Student: The target is a DUF4468 domain-containing protein from Flavobacteriaceae.

Target sequence: MKHILLSLIVLVFTNCADKPSTESEQITAYYKGYINSDYEQIKKVLSDSLTTVFGDYITTYSHQSYYEQFKWDSIFKPVYKLDALKYEEGQFIATVSIRSLKLEFLKNTPMTCRYQFQFIAGKISRIEELDCNSVDWNVWQNEVDTLVNWIKINHPEMDGFIHDLSMQGAIDYLKAIELYKNREVD

Starting minibinder sequence: EERRRELAERVERAWNRMIEQAGLFPDQLVEFRFKLDDGHELRITMPFPQSLDELLEAADRFLDELERR

Modelled complex:
């Protein structure tokens, strides 16, 4: 009877060890914030400083400047899916699929990438893009060039929209896409 | 010559990706890293460039500095 009770206690402790790590929960909450369009949820899991490494460019954000990036991204109506989250060789690696109005037009939807996450004091401090093997960058650039050249000829009042990185520039990008899609209707 | 042409092409690709993925931030710095054929890394830290020409000019200045050493 004593030995049966001790075995039950050990089994209870073993079951508790299966809970996800705090870091895995923070990454999951991060993407839930994007899914819900809820920056306060995203902010809660970020360190005071976030560094992103996306290809050849590196950006370090405060909470406020990352909010500006979040608002900019939101113009394109992104839909995020966390496809996988793994812990390998001391690294948290998320596989994420993104759909958006822009990515659909650029014939690169879903965009599926792997990101490595790093933490300081239990908060996300660094996100590094490892690869986006689903993306055809040549198709992407060809579609951008086609749109830009068509706008230059047919809607010259909008020329230069591709380099306007403000919120209005993102809105104009969607407008340019819509004009292009309707070109043969007119 | 050939090195500068290759760098300019990589800079243009980095620019084209940045304008697709990044919004404008007041006072925000961005860093670009280009690994050169000799294994050294060209690092360009600047405010968000307002044009490709601005980034190309920065890359030329940083490469001139590297080659002077």
């Amino acid at each position: 009877m004593k030995h049966i009770l001790l075995s039950l206690i050990v089994l209870v402790f073993t079951n508790c060890a299966d809970k996800p790590s705090t870091e895995s929960e923070q990454i999951t909450a991060y993407y839930k914030g994007y899914i819900n369009s809820d920056y306060e949820q995203i902010k809660k899991v970020l360190s005071d400083s976030l560094t992103t490494v996306f290809g050849d460019y590196i950006t370090t954000y405060s909470h406020q400047s990352y909010y500006e990036q979040f608002k900019w991204d939101s113009i394109f109506k992104p839909v995020y899916k966390l496809d996988a989250l793994k812990y390998e060789e001391g690294q948290f690696i998320a596989t994420v699929s993104i759909r958006s109005l822009k990515l659909e037009f650029l014939k690169n939807t879903p965009m599926t990438c792997r990101y490595q996450f790093q933490f300081i004091a239990g908060k996300i401090s660094r996100i590094e893009e490892l690869d986006c093997n689903s993306v055809d960058w040549n198709v992407w650039q060809n579609e951008v060039d086609t749109l830009v050249n068509w706008i230059k000829i047919n809607h010259p009042e909008m020329d230069g929209f591709i380099h306007d990185l403000s919120m209005q520039g993102a809105i104009d990008y969607l407008k340019a896409i819509e004009l292009y899609k309707n070109r043969e209707v007119d | 010559e050939e090195r500068r042409r290759e760098l300019a092409e990589r800079v243009e690709r980095a620019w084209n990706r940045m304008i697709e993925q990044a919004g404008l931030f007041p006072d925000q710095l961005v860093e670009f890293r280009f690994k050169l054929d000799d294994g050294h890394e060209l690092r360009i830290t600047m405010p968000f460039p307002q044009s490709l020409d601005e980034l190309l000019e920065a890359a030329d200045r940083f490469l001139d500095e590297l080659e002077r050493r």

All structures and binding outcomes here are computed predictions, not measurements.

What happens with Met18Trp in the binder's first helix and Gln21Arg in the following loop?

Tutor: This candidate is predicted to bind better. Trp18 keeps methionine's contact with target Tyr57 and also reaches target Leu165. Arg21 trades a hydrogen bond to target Tyr57 for a salt bridge with target Glu129 and packing against target Phe54 and Met111. Either the added packing or the charge pairing could explain the gain. This becomes the template, the design on which further substitutions are made.

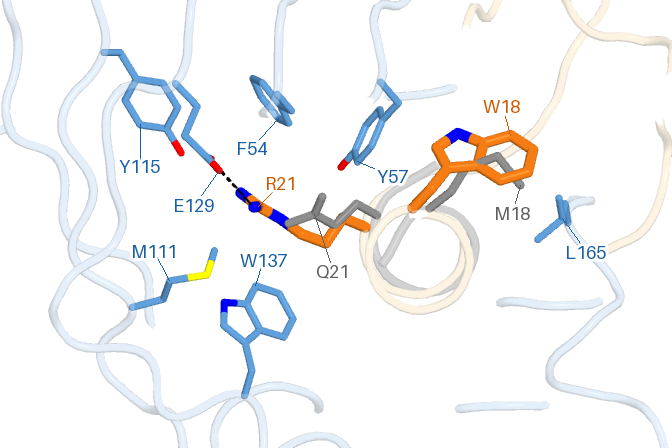
Gln21Arg and Met18Trp, with old side chains gray, new ones orange, and target residues including Phe54, Tyr57, Glu129 and Leu165 blue. Each close-up shows one of several predicted models, with close polar atoms joined by dashes; the text follows the consensus of the predictions, so the two can differ.

Student: What about Glu20Gln in the helix, with Ala22Gly and Phe25Glu in the loop?

Tutor: The candidate is less likely to bind, by the model. Gln20 still lies against target Trp140 and Tyr173 but loses the salt bridge to target Lys102. Glu25 gives up phenylalanine's contacts with target Trp72, Ser166 and Met167 and sits near the like-charged target Glu68. Glycine may also loosen the loop. The template stays.

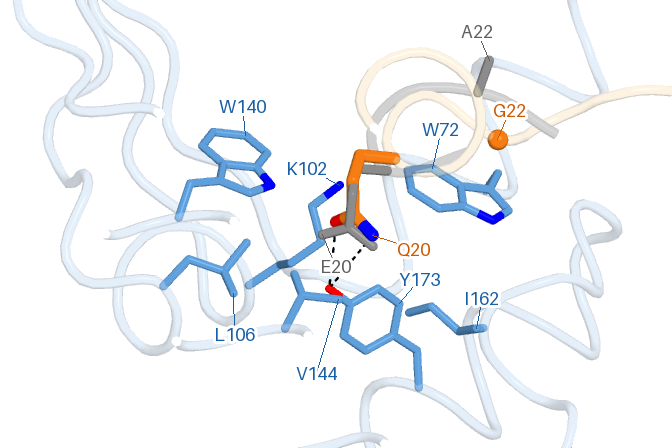
Glu20Gln and Ala22Gly beside target Trp72, Lys102, Trp140 and Tyr173.

Student: And Arg21Tyr, with Val30Ala and Phe32Leu in the first strand?

Tutor: Binding is predicted to be far worse. Tyr21 touches target Met111 and Trp137 but cannot replace arginine's salt bridge with target Glu129. Leu32 still meets target Tyr57, though without an aromatic ring, and position 30 is peripheral either way. The lost charge and ring are both plausible causes.

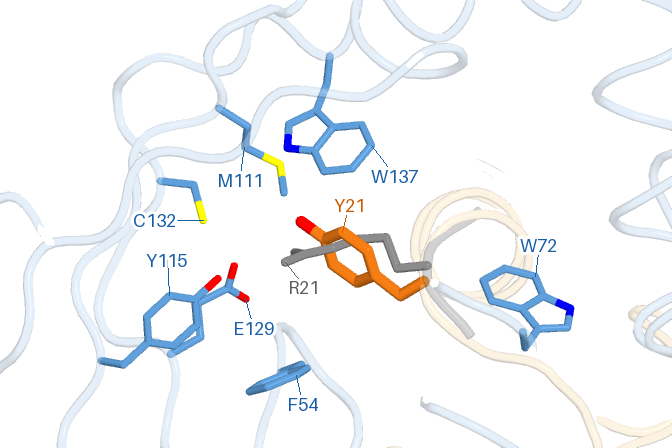
Arg21Tyr among target Phe54, Met111, Glu129 and Trp137.

Student: What if Glu20Gln and Ala22Gly are made while Phe25 stays?

Tutor: That pair is predicted to be highly damaging. Gln20 keeps its hydrogen bonds but loses the salt bridge to target Lys102. Next to the new glycine, binder Gly23 switches its backbone hydrogen bond from target Gln69 to target Leu165. The same pair does less harm alongside Phe25Glu, which suggests that Glu25 helps in that setting despite the nearby negative charge.

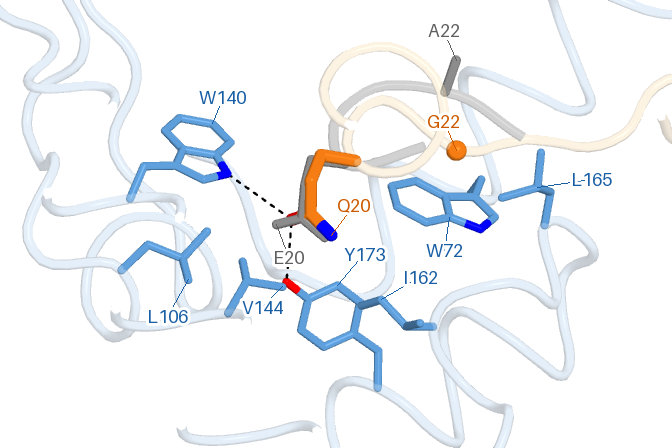
Glu20Gln and Ala22Gly with target Trp72, Trp140, Leu165 and Tyr173.

Student: How do Arg17Leu and Ile19Leu in the helix fare with Arg33Glu in the strand?

Tutor: This candidate is much less likely to bind, by the model. Leu17 still touches target Trp137, Leu19 keeps target Leu165, and Glu33 retains the backbone pairing with target Asp56. A little packing is lost elsewhere, but the contacts do not explain so large a drop. Removing two positive charges and adding a negative one near an acidic patch may contribute.

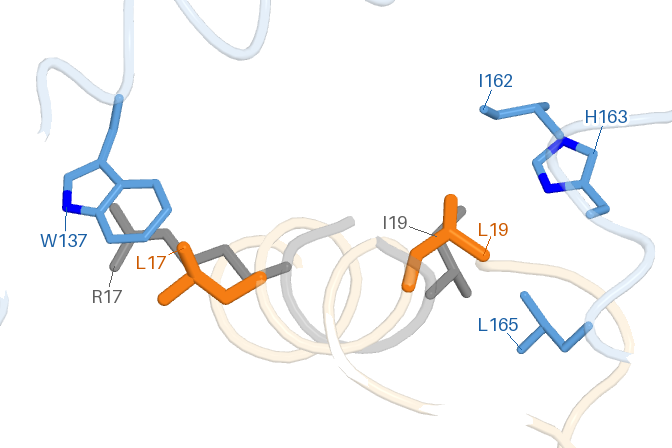
Ile19Leu and Arg17Leu near target Trp137, Ile162, His163 and Leu165.

Student: What do Ala22Glu and Asp27Ala in the loop do together with Phe32Tyr?

Tutor: They are predicted to be severely damaging, and the binder cannot be placed reliably. In the template, Ala22 just grazes target Gln69, Trp72 and Leu165, the Asp27 backbone bonds to target Ser62 and Ser65, and Phe32 rests on target Tyr57. Glutamate may be too large or too charged for position 22, but that is only an inference.

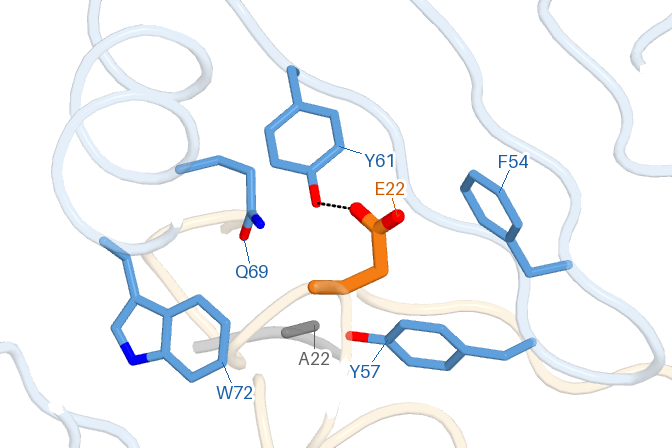
Ala22Glu with target Phe54, Tyr57, Tyr61, Gln69 and Trp72.

Student: What about Trp15Tyr and Trp18Met in the helix, plus Phe25Glu?

Tutor: This candidate is more likely to bind, by the model. Trp15 has no stable contact, whereas Tyr15 packs against target His163 and hydrogen-bonds to it. Glu25 exchanges aromatic packing for a hydrogen bond to target Gln64 and contact with target Ser65, polar partners that plausibly suit it. Met18 restores the starting residue, keeping target Tyr57 but losing target Leu165. No single substitution can take the credit, and all three enter the new template.

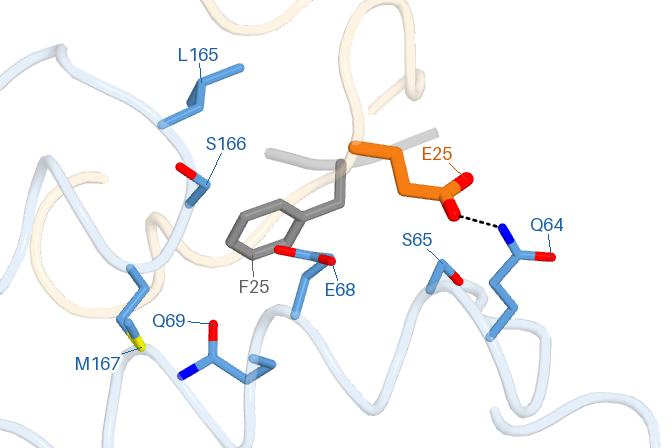
Phe25Glu beside target Gln64, Ser65, Glu68 and Met167.

Student: On that template, what comes of Arg3Ala, early in the helix, with Glu20Gln?

Tutor: It is predicted to bind worse. Position 3 makes no lasting target contact in either form. Gln20 keeps target Trp140 and Tyr173 but forfeits the salt bridge to target Lys102. That lost charge pair is the likelier cause, although an indirect effect of Ala3 remains possible.

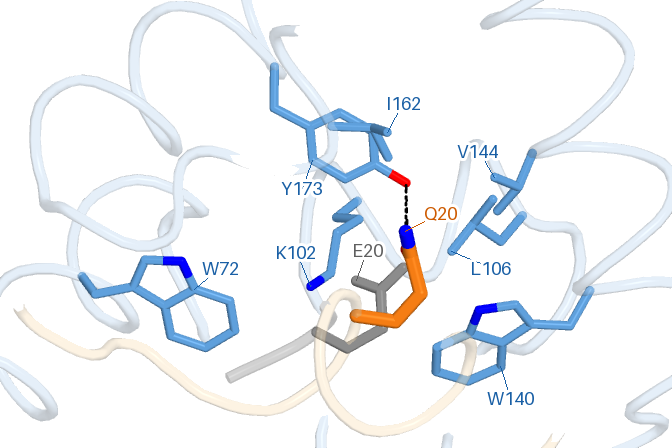
Glu20Gln among target Lys102, Trp140 and Tyr173.

Student: And Met18Val with Glu25Tyr?

Tutor: The pair is predicted to be damaging. Tyr25 lies against target Ser65 and Glu68 but drops the hydrogen bond to target Gln64. Val18 still meets target Tyr57, though its branched side chain generally suits helices less well. Binder Arg17 also loses its salt bridge with target Glu129.

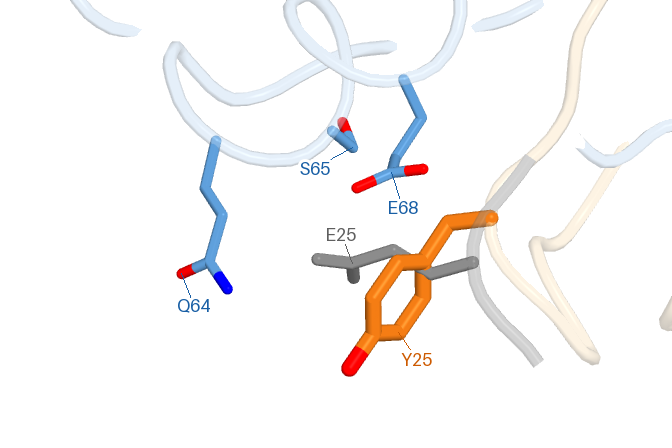
Glu25Tyr near target Gln64, Ser65 and Glu68.

Student: What about Glu12Leu in the helix, Phe34Asn in the strand and Ser51Met in a later loop?

Tutor: The candidate is predicted to bind far worse. Asn34 loses phenylalanine's packing against target Asp56, while positions 12 and 51 have little or no target contact to lose. The binder shifts, and its Arg10 no longer pairs with target Asp56. The ring may help seat the binder, but its effect is not isolated.

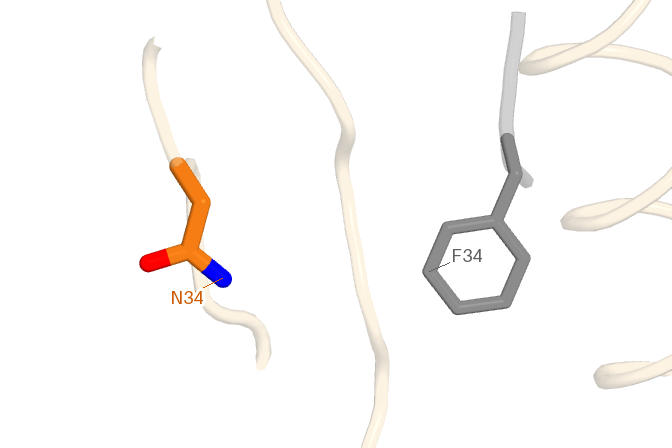
Phe34Asn, with the old binder overlaid on the new pose.

Student: How about Ala22Ile, Glu25Gln and Phe32Trp?

Tutor: By the model, this one is less likely to bind. Ala22 rests against target Trp72 and forms a backbone hydrogen bond with target Ser166. Ile22 loses both and meets target Tyr57 instead, suggesting that extra bulk repositions the loop. Gln25 lacks the bond to target Gln64, while Trp32 stays on target Tyr57.

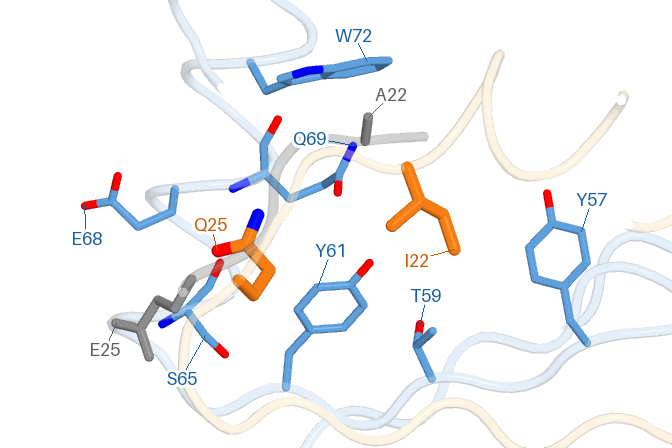
Ala22Ile and Glu25Gln with target Tyr57, Ser65, Glu68 and Trp72.

Student: What happens with Tyr15Phe, plus Glu31Gln and Phe32Met in the strand?

Tutor: Together they are predicted to be very damaging. Phe15 still touches target His163 but has no hydroxyl to bond with it. Gln31 keeps its backbone pairing with target Ile58 yet loses the packing there, and Met32 offers target Tyr57 a flexible chain in place of a ring. Several modest losses may add up.

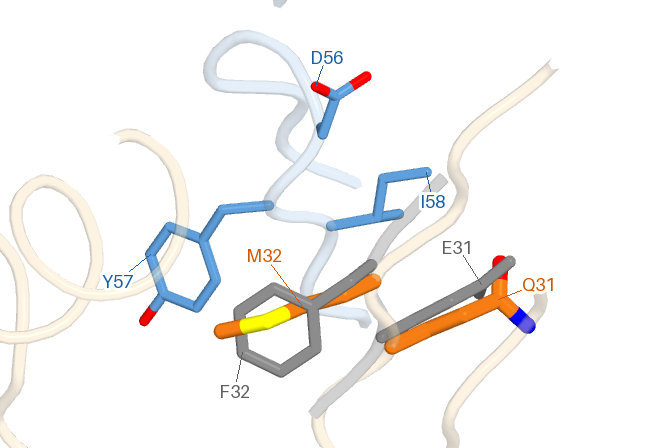
Glu31Gln and Phe32Met alongside target Asp56, Tyr57 and Ile58.

Student: And the consecutive substitutions Ile19Leu, Glu20Gln and Arg21Gln?

Tutor: Predicted binding is far worse. Position 19 moves from target Ile162 to target His163. Gln20 has a hydrogen bond to target Lys102 in place of the salt bridge and loses target Tyr173. Gln21 keeps target Phe54 but swaps target Gln69 for Tyr57. Binder Gly23 also loses its backbone bonds to target Gln69, so the disturbance seems to spread along the loop.

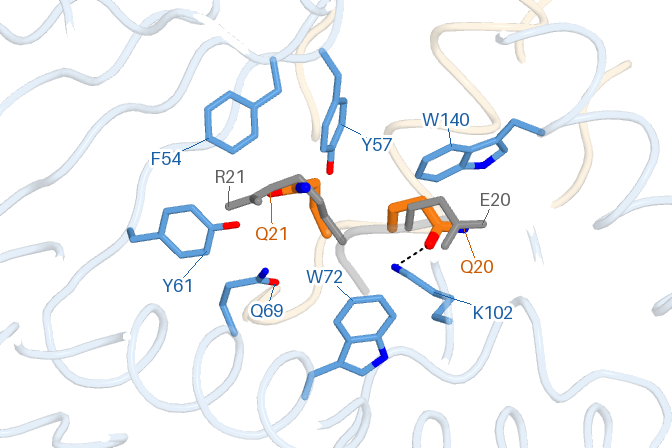
Arg21Gln and Glu20Gln among target Phe54, Tyr57, Gln69, Lys102 and Trp140.

Student: What do Gln50Leu and Ser51Asn do in the later loop?

Tutor: They make binding less likely, by the model. The Gln50 backbone hydrogen-bonds to target His163 and Ser51 brushes it, whereas neither replacement holds a target contact. Since that bond comes from the backbone, the substitutions may act by changing the loop's shape.

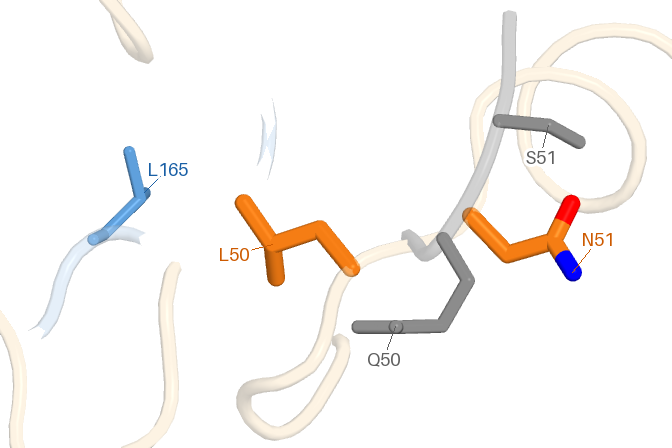
Gln50Leu and Ser51Asn near target Leu165, with the old binder overlaid on the new pose.

Student: How does Ala22Phe with Glu25Lys fare?

Tutor: It is predicted to bind much worse. Like isoleucine, Phe22 loses target Trp72 and Ser166, here settling against target Phe54 and Tyr57. Lys25 leaves target Gln64 to bond with target Gln69, and touches target Glu68 without forming a salt bridge. The new contacts apparently cannot make up for the old arrangement.

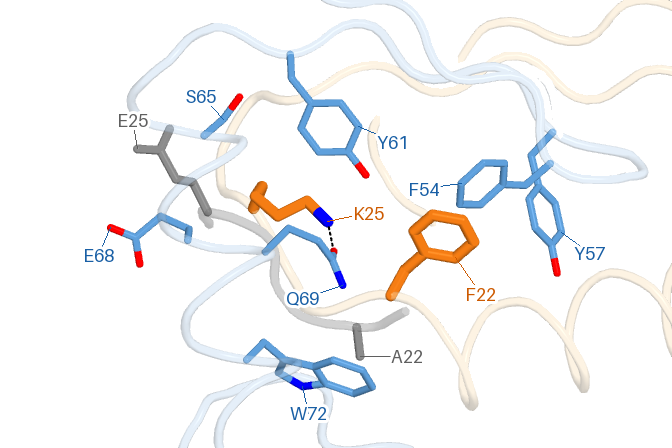
Ala22Phe and Glu25Lys with target Phe54, Tyr57, Glu68, Gln69 and Trp72.

Student: What about Glu20Gln paired with Gln50Lys?

Tutor: This pair is predicted to be damaging. Gln20 hydrogen-bonds to both target Trp140 and Tyr173 but again lacks the salt bridge to target Lys102. Lys50 loses the backbone bond to target His163. Either loss could matter, and every candidate carrying Gln20 so far falls behind its template.

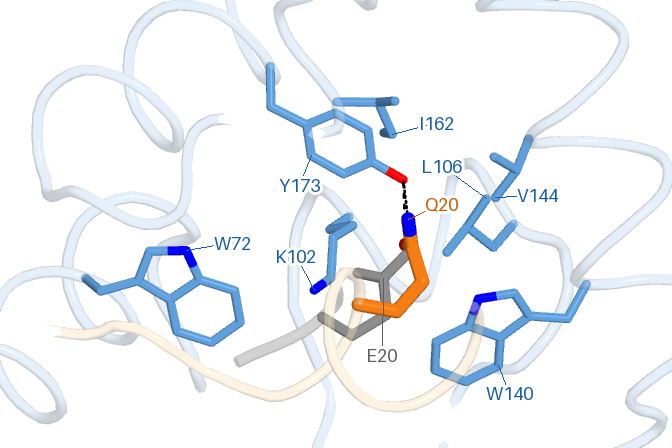
Glu20Gln beside target Lys102, Trp140 and Tyr173.

Student: And Glu25Tyr with Arg33Ile?

Tutor: The candidate is predicted to bind worse. Ile33 preserves the backbone bond to target Asp56 and the packing against target Ile58. Tyr25 trades target Gln64 and Ser65 for Glu68, and binder Arg17 loses target Phe54 and Glu129. The earlier Tyr25 candidate shares most of these losses, which casts suspicion on the tyrosine.

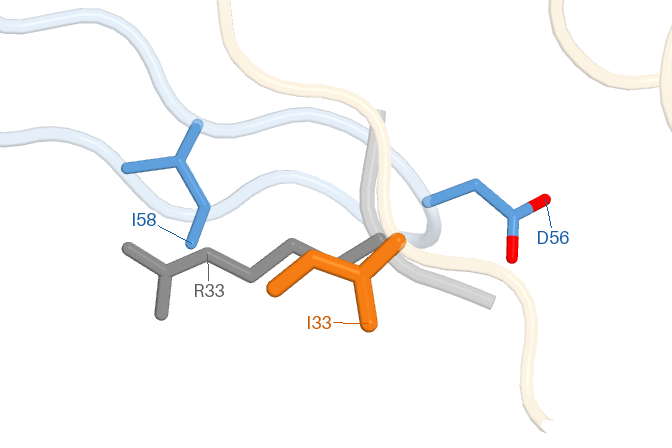
Arg33Ile next to target Asp56 and Ile58.

Student: What happens with Ile19Tyr and Arg33Val?

Tutor: Binding becomes far less likely, by the model. Val33 keeps arginine's contacts. Tyr19 extends beyond target Ile162 to His163 and Leu165, but neighbouring binder Glu20 loses its hydrogen bond and packing with target Tyr173. The larger ring may gain its contacts at that neighbour's expense.

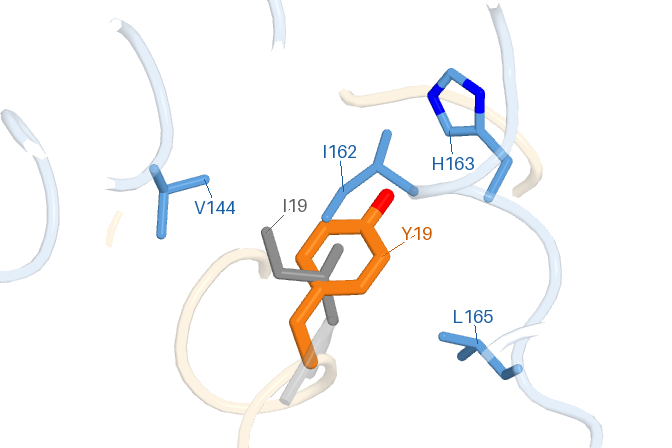
Ile19Tyr among target Val144, Ile162, His163 and Leu165.

Student: Which design comes out best overall?

Tutor: It is the template carrying Trp15Tyr, Gln21Arg and Phe25Glu, with position 18 back at methionine. It is predicted to bind far better than the start, and its interface is modelled with confidence.

Final sequence: EERRRELAERVERAYNRMIERAGLEPDQLVEFRFKLDDGHELRITMPFPQSLDELLEAADRFLDELERR

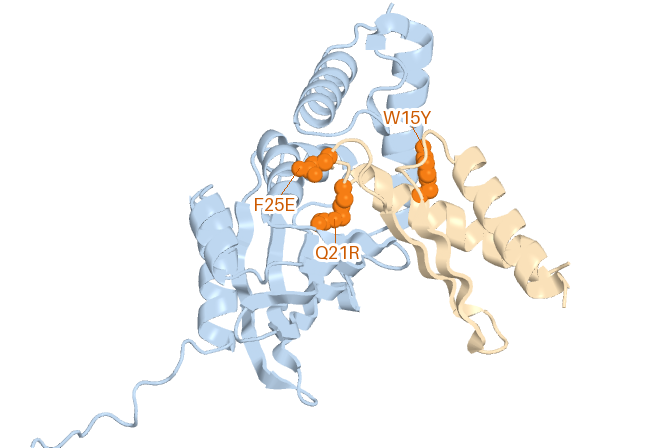
The final complex, with the target pale blue, the binder pale orange, and the side chains of Trp15Tyr, Gln21Arg and Phe25Glu as orange spheres.

Student: So what does this target want from a binder?

Tutor: Substitutions come in groups here, so each preference is an inference. On the binder's helix, the predictions favor a negative charge at 20, paired with target Lys102 and resting against target Trp140 and Tyr173. They also favor a hydrogen-bonding ring at 15 for target His163. Arginines at 17 and 21 suit the patch around target Phe54 and Glu129, with Arg17 supplying the salt bridge in the final design.

In the loop, they favor alanine at 22 against target Trp72, backbone bonds from Gly23 to target Gln69, and glutamate at 25 for target Gln64. The binder's strand pairs with target Ile58 and Asp56 through the backbones of Glu31 and Arg33, supported by phenylalanines at 32 and 34.

The predictions argue against neutralizing Glu20, putting glycine or larger residues at 22, placing a bulky ring at 19, or stripping away the interface arginines and the strand's rings. Preserving these charge pairs and backbone bonds appears to matter more than adding contacts.